Designing a Minibinder for a Streptomyces Phosphopantetheinyl Transferase

The starting design is a helical minibinder of 87 residues that rests its first and fourth helices against the target, a 4'-phosphopantetheinyl transferase superfamily protein from Streptomyces. Every structure and binding effect here is computed, a plausible estimate rather than a measurement.

Target sequence: MLSVPEPAAPAAQAFWCERVTFRTIEADEIAEVRRSSTPRPADAIRQIRVDVRSLAPELPPLERHRALSWVDGGGCIGALGALHRGEPCGFSLSHRGTWIEWTVRPYAAIHVGGRTRLPVLGGGVGTAPVVACTRDHA

Starting design: MTESEKVQKLAQAFGLAQRADVKERTLYQLYDVLEDPEDKAELSGLIGKFAAAEEGSLSFIRAKKEIVKFLVKVYPRLVREEKAAAQ

Predicted structure:
């Protein structure tokens, strides 16, 4: 048999998604943080596209152009490409005096004893998750 | 292209760029297309803050906020001025 011995199972790649809303453009005060994880880079980008598109009608002209160029004009394709290369990506908008920062960070999820562990949610902005185990989703 | 149209395209490019060095080059291009000396001077200071900030830090996020705030102020003014000049 010419099978190559299988190496130790690699860590499953996952994507840590954050949406941070700063209360004002001028201050560092955080009003809201939303966090999630997904095994699929396209899902991470889709979450941002949905958010950005829902905000677009409320944006002043310049921010609306920035938002639509990201959603429709190639920005999200570049972000998706970055995720496929294992690089982080993000986008930012101002909205009604607040600042919204979306980030997606690739991380290695490790399967321990057949158990998948979700990332530990931290309080820090842009903090990558600590070592986590995830299962592939159906 | 009008001044506002150039600003719009460069603001889009700034938002599309993922890397800080590409964003910084876009800001220098924006400096070049702005015509008002006061706008140029304000942007120059903002570029300095952006270039000095460590990528991923709160200072970097703050610098991005200030640049977008500047653009959101300048762009509508340019559009209004251009419409007035065309009438």

On binder helix 1, Gln8 and Ala11 lean on target Leu62, and Gln8 hydrogen bonds to target His65. Binder Gln12 lies against target His65 and Ser69, and binder Leu16 against target Trp70 and Gly75. In the following loop, Gln18 touches target Cys89 and hydrogen bonds to the backbone of target Gly90.

On binder helix 4, Ile61, Lys64, Lys65 and Val68 cover a hydrophobic patch made of target Phe22, Ile25 and Trp99, while Tyr75 reaches target Leu62. Binder Arg62, Lys64 and Lys69 form salt bridges with target Asp28, Glu101 and Glu26, respectively.

Each design is made from, and compared with, the best one so far, called the reference.

1. What does p.Lys65His/p.Leu71Tyr do on helix 4? Prediction: Computed binding goes down, and the binder has no reliable placement. Its Lys65 lies along target Phe22, Ile25 and Trp99 and hydrogen bonds to the backbone of target Ala27, a reach that histidine probably lacks. Tyrosine also adds bulk where Leu71 only grazes target Leu62, so either mutation could be responsible.

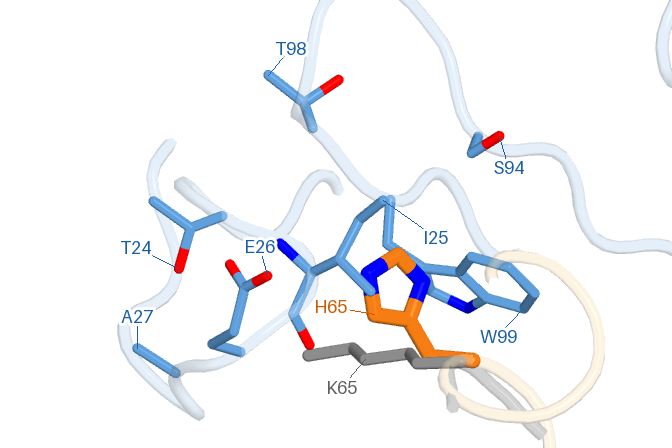
Binder p.Lys65His is overlaid on the reference pose near target Ile25, Ala27 and Trp99, with the old side chain gray, the new one orange and target residues blue. Dashes in these pictures mark polar contacts in a single prediction; a bond that most other predictions lack is treated as absent in the text.

2. How does p.Lys64Ile fare on its own? Prediction: Predicted affinity decreases. Binder Lys64 offers a hydrocarbon stem to target Trp99 and a positive tip to target Glu101. Isoleucine keeps the hydrophobic character but cannot form the salt bridge, which may be why no convincing complex emerges.

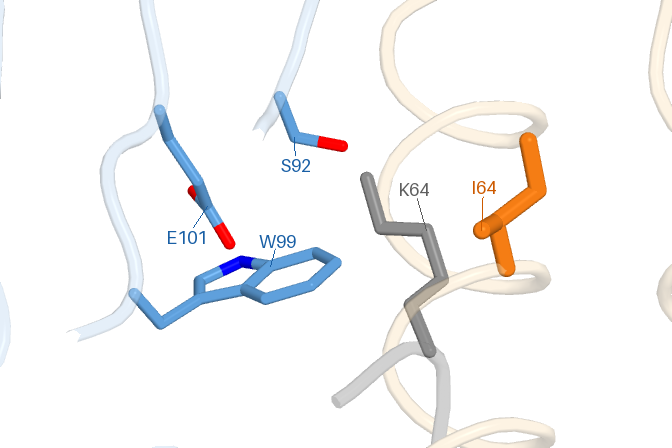
Binder p.Lys64Ile appears beside target Ser92, Trp99 and Glu101.

3. What happens with p.Leu58Val/p.Leu71Phe, both on helix 4? Prediction: Computed binding goes down, leaving the pose uncertain. In the reference, binder Leu58 only brushes target Phe22 and Asp28, and binder Leu71 is similarly peripheral. Such light contacts do not explain the result.

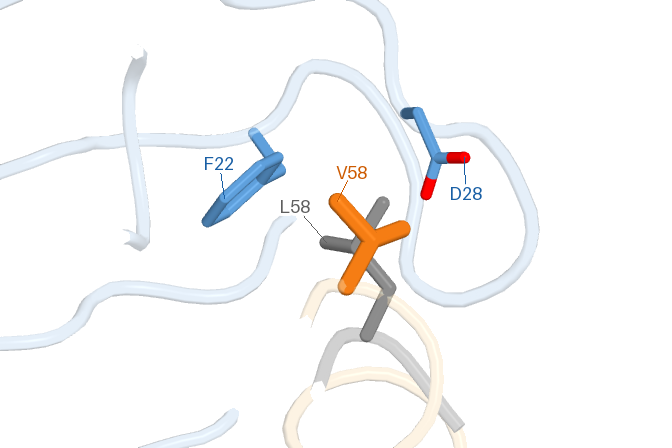
Binder p.Leu58Val is shown with target Phe22 and Asp28.

4. What if the pair is p.Val68Arg/p.Leu71Phe? Prediction: There is a decrease in predicted affinity, with no dependable pose. The binder's compact Val68 sits against target Trp99, where a long, charged arginine may be hard to accommodate. However, Phe71 also appears in design 3, so arginine cannot be singled out.

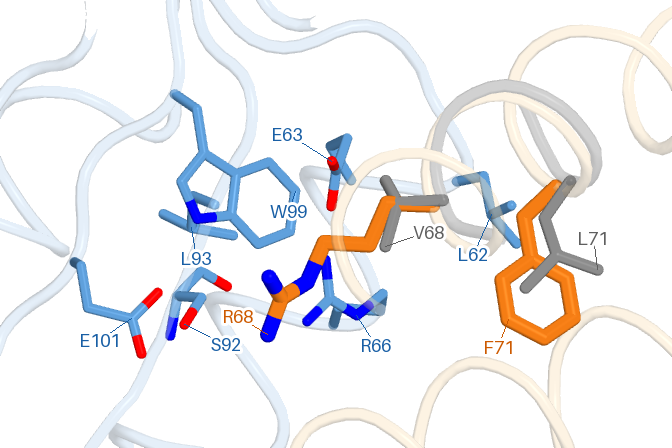
Binder p.Val68Arg/p.Leu71Phe is laid onto the reference pose near target Leu62, Glu63 and Trp99.

5. How does p.Leu16Glu/p.Lys64Ile, which alters both contact helices, compare? Prediction: Computed binding goes down, and the docking is unclear. Glutamate brings a negative charge to where binder Leu16 meets target Trp70 and Gly75. Since p.Lys64Ile already lowers predicted affinity alone, the glutamate's own effect is unknown.

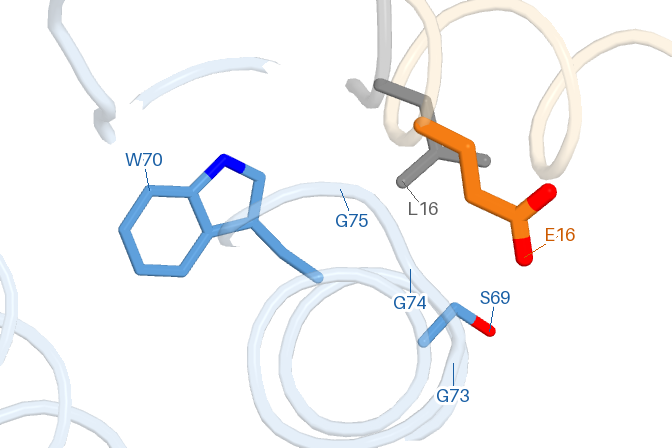
Binder p.Leu16Glu is drawn with target Ser69, Trp70 and Gly75.

6. What follows from changing neighboring lysines with p.Lys64Gln/p.Lys65Ala? Prediction: Predicted affinity stays about the same, and the reference is kept. Binder Gln64 has no lasting target contact, and Ala65 merely skims target Ser92, Trp99 and Glu101. The binder shifts: its Leu16 leaves target Trp70 and Gly75 for Gly74, its Gln18 trades the bond to target Gly90 for contact with Gly78, and its Leu58 meets target Arg105. This rearrangement may offset the loss of the lysines.

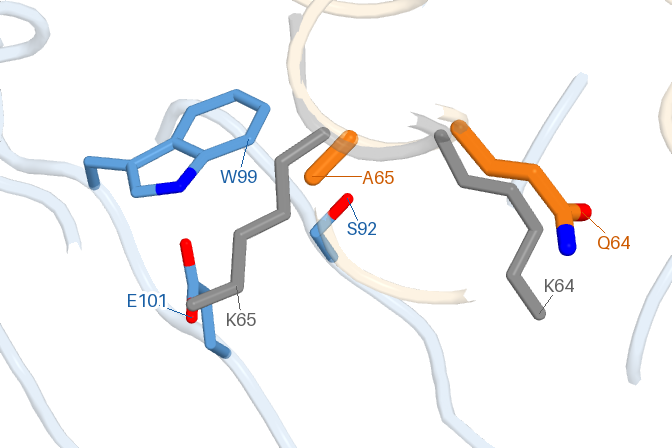
Binder p.Lys64Gln/p.Lys65Ala is shown near target Ser92, Trp99 and Glu101, with the reference binder laid onto the variant's pose.

7. Farther along helix 4, what is the effect of p.Val72Ser/p.Tyr75Phe? Prediction: Predicted affinity decreases, and no trustworthy pose remains. Binder Val72 lightly touches target Leu62, Glu63 and Ser94, while Tyr75 rests on target Leu62. The first position becomes polar and the second loses its hydroxyl, but the contacts do not reveal which matters.

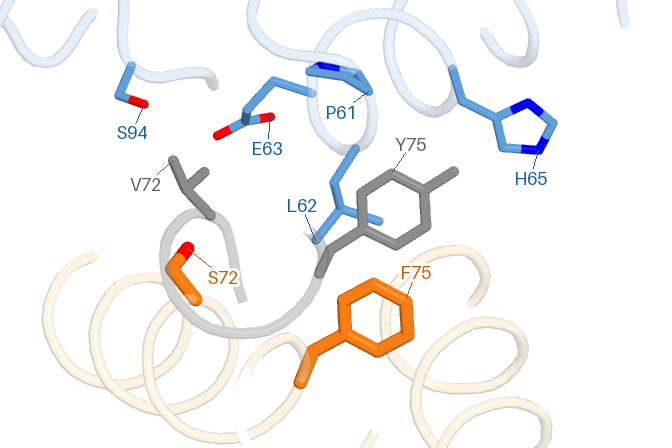
Binder p.Val72Ser/p.Tyr75Phe appears with target Leu62, Glu63 and Ser94.

8. Where does p.Gln12Leu/p.Val72Tyr lead? Prediction: Computed binding is essentially unchanged, so the starting design remains the reference. In a shifted pose, binder Leu12 still meets target Ser69 but exchanges His65 for Arg66, and the larger Tyr72 reaches target Pro60. These contacts seem to be an even trade for the old ones.

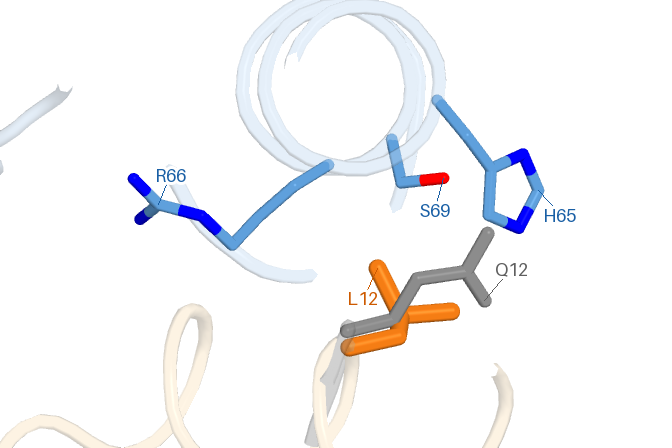
Binder p.Gln12Leu is shown beside target His65, Arg66 and Ser69.

9. What about p.Lys64Met/p.Leu71Val? Prediction: Computed binding goes down, without a well-defined complex. Methionine resembles the lysine stem that lies on target Trp99, but it has no charge for target Glu101. That is a plausible cause, although shortening binder Leu71 near target Leu62 may contribute.

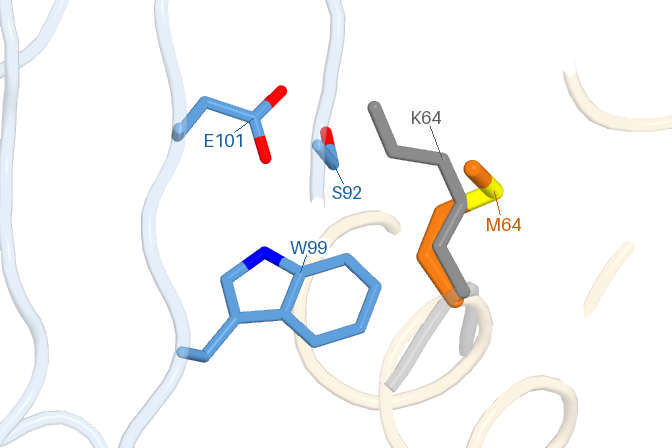
Binder p.Lys64Met is overlaid on the reference pose beside target Ser92, Trp99 and Glu101.

10. How does the binder respond to p.Ala11Leu/p.Glu55Ala, in helix 1 and a loop? Prediction: Predicted affinity increases, and both mutations enter the reference. Binder Leu11 keeps alanine's contact with target Leu62 and extends to Arg66, while binder Lys69 picks up target Ile25. Position 55 has no stable target contact before or after, though removing its negative charge could matter near an acidic surface. Neither mutation can take sole credit.

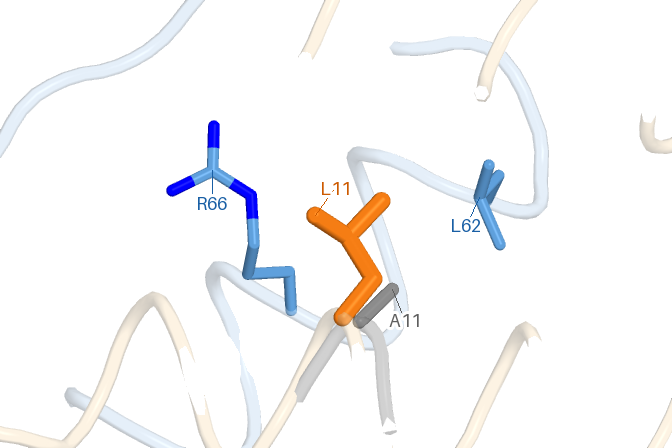
Binder p.Ala11Leu is drawn with target Leu62 and Arg66.

11. What comes of the polar substitutions p.Leu16Asn/p.Val68Ser? Prediction: Computed binding goes up sharply, making this the new reference. Binder Asn16 gives up leucine's contact with target Trp70, stays against Gly75 and hydrogen bonds to target Ser69. Binder Ser68 touches target Trp99 as valine does, and binder Ala55 now meets target Arg135. Giving the target's serine a polar partner is an attractive explanation, but the mutations are only tested together.

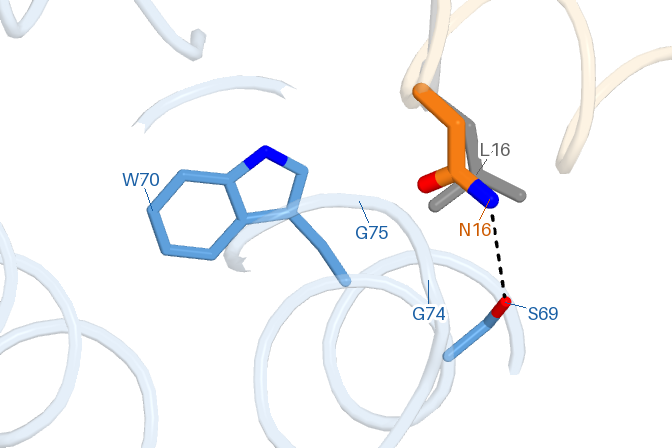
Binder p.Leu16Asn appears among target Ser69, Trp70, Gly74 and Gly75.

12. What do the aromatic side chains of p.Lys23Phe/p.Glu54Trp do? Prediction: Predicted affinity decreases steeply, and the binder's position becomes uncertain. Lys23, on binder helix 2, touches target Ala138 in the reference, whereas loop residue Glu54 has no regular partner on the target. Large rings replacing charged groups might disturb the binder itself, but these sparse contacts offer little explanation.

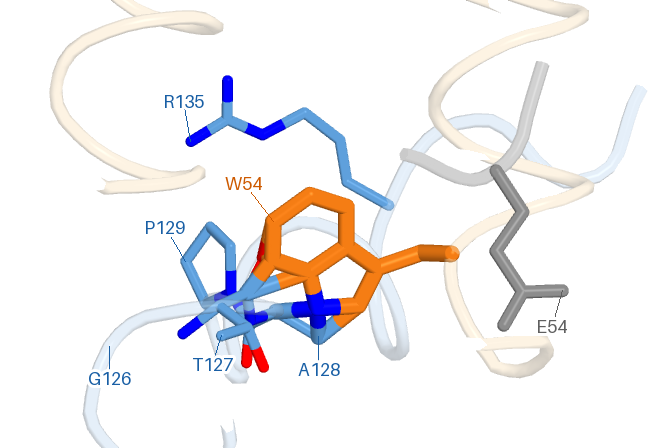
Binder p.Glu54Trp is shown near target Gly126, Thr127, Ala128, Pro129 and Arg135.

13. How does the single mutation p.Lys64Asn compare with the reference? Prediction: Computed binding goes down by a wide margin, with no credible pose. Asparagine is polar, but short and neutral. It cannot reproduce the salt bridge to target Glu101 and probably covers less of target Trp99, and nothing appears to compensate as in design 6.

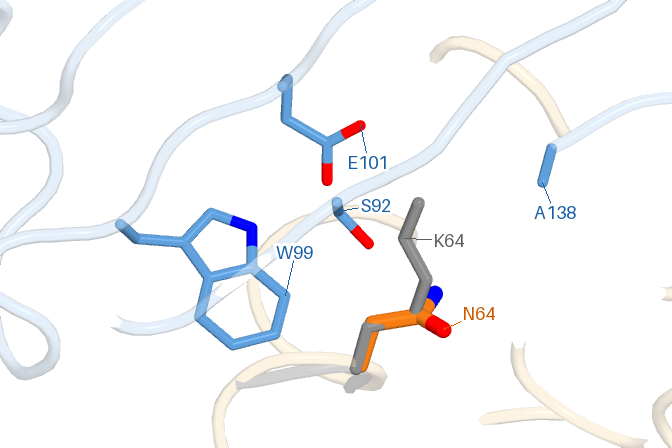
Binder p.Lys64Asn is laid onto the reference pose near target Ser92, Trp99 and Glu101.

14. And what does p.Lys64Val give at that position? Prediction: The decrease in predicted affinity is large, and the placement is unreliable. Like isoleucine, valine has no charge to offer target Glu101. It also branches close to the backbone, which suits a helix less well and may add to the cost.

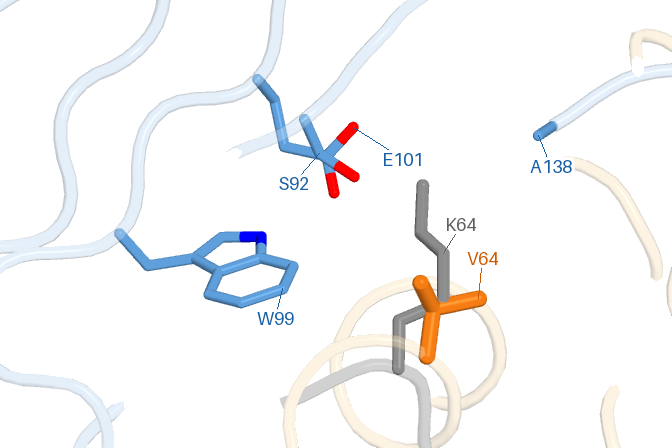
Binder p.Lys64Val is overlaid on the reference pose with target Ser92, Trp99, Glu101 and Ala138.

15. In the loop after helix 1, what does p.Arg19Tyr change? Prediction: Computed binding holds roughly level, and the mutation is not carried forward. Binder Arg19 forms a salt bridge with target Asp136. Tyrosine instead hydrogen bonds to target Arg85 and Glu87 and lies against the latter, apparently replacing one polar attachment with another of similar worth.

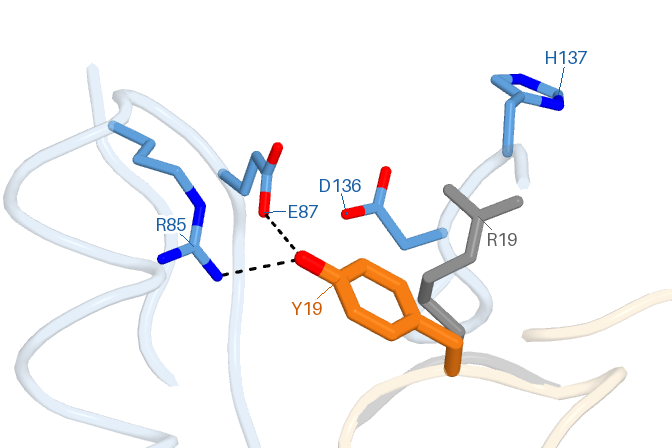
Binder p.Arg19Tyr is drawn with target Arg85, Glu87 and Asp136.

16. What is the result of p.Leu11Ser on helix 1? Prediction: Predicted affinity increases, and Ser11 joins the reference. Serine still touches target Leu62 but no longer reaches Arg66. Elsewhere, binder Ser68 gains a hydrogen bond to target Glu63, while binder Gln12 lets go of target His65 and binder Lys64 of target Trp99. The smaller side chain may let the helices settle differently, and leucine's bulk is evidently dispensable here.

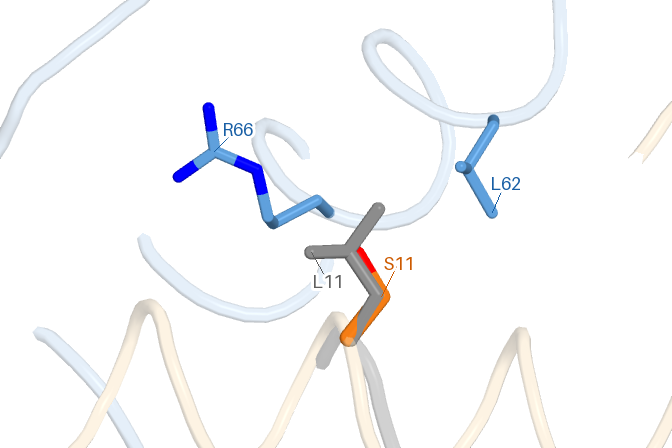
Binder p.Leu11Ser appears beside target Leu62 and Arg66.

17. How does p.Ile61Lys play out on helix 4? Prediction: Computed binding goes down substantially, no clear pose is found, and the reference stands. Binder Ile61 nestles against target Phe22 and Glu101. Lysine could in principle pair with that glutamate, but losing a branched hydrophobic group beside the aromatic ring probably costs more.

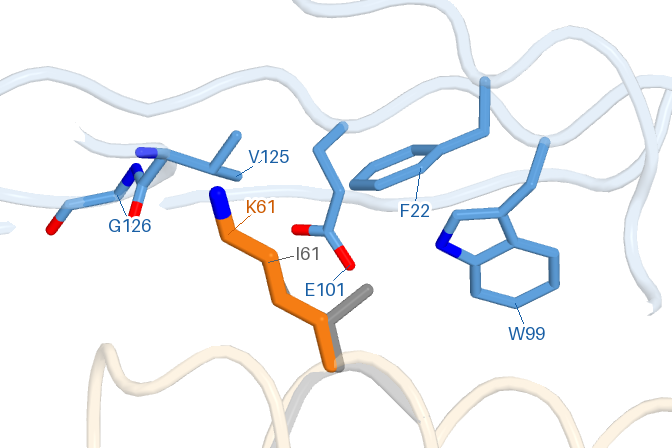
Binder p.Ile61Lys is laid onto the reference pose near target Phe22, Trp99 and Glu101.

The best overall is design 16, which differs from the start by p.Ala11Ser/p.Leu16Asn/p.Glu55Ala/p.Val68Ser. Its predicted affinity is far higher than that of the starting design, and its interface is modelled with confidence.

Final design: MTESEKVQKLSQAFGNAQRADVKERTLYQLYDVLEDPEDKAELSGLIGKFAAAEAGSLSFIRAKKEISKFLVKVYPRLVREEKAAAQ

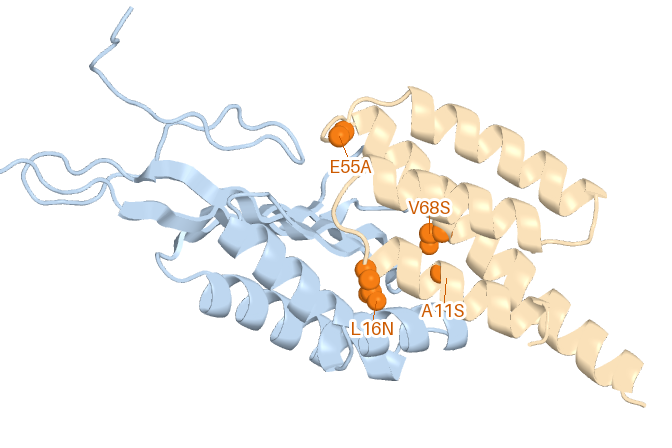
The whole final complex shows the target in pale blue and the binder in pale orange, with side chains that differ from the start as orange spheres.

So what does this target want from a binder? On helix 4, the predictions favor hydrophobic contact flanked by positive charge. Binder Leu58 and Ile61 cover target Phe22, and the long Lys65 spans target Phe22, Ile25 and Trp99 to bond with the Ala27 backbone. Binder Arg62, Lys64 and Lys69 pair with target Asp28, Glu101 and Glu26. The evidence is strongest for Lys64, which also hydrogen bonds to target Ser92 in the final complex. Binder Arg62 and Lys69 are never varied, so their role rests on contacts alone.

Elsewhere, the predictions favor modest polar side chains: binder Ser11 beside target Leu62, and the combination of Asn16 and Ser68, which hydrogen bond to target Ser69 and Glu63. Binder Gln8, Gln18 and Tyr75 keep their starting contacts with target His65, Gly90 and Leu62, respectively.

The clearest things to avoid are lysine at binder position 61 and a neutral replacement for Lys64, which breaks even only alongside Ala65 in a shifted pose. Paired mutations give weaker warnings against aromatics at binder positions 23 and 54, histidine at 65, arginine at 68, serine at 72 with phenylalanine at 75, and replacing Leu71. Added bulk offers no dependable gain in computed binding, and the predictions instead favor keeping helix 4's hydrophobic and charged anchors while placing small hydrogen bonding groups around them.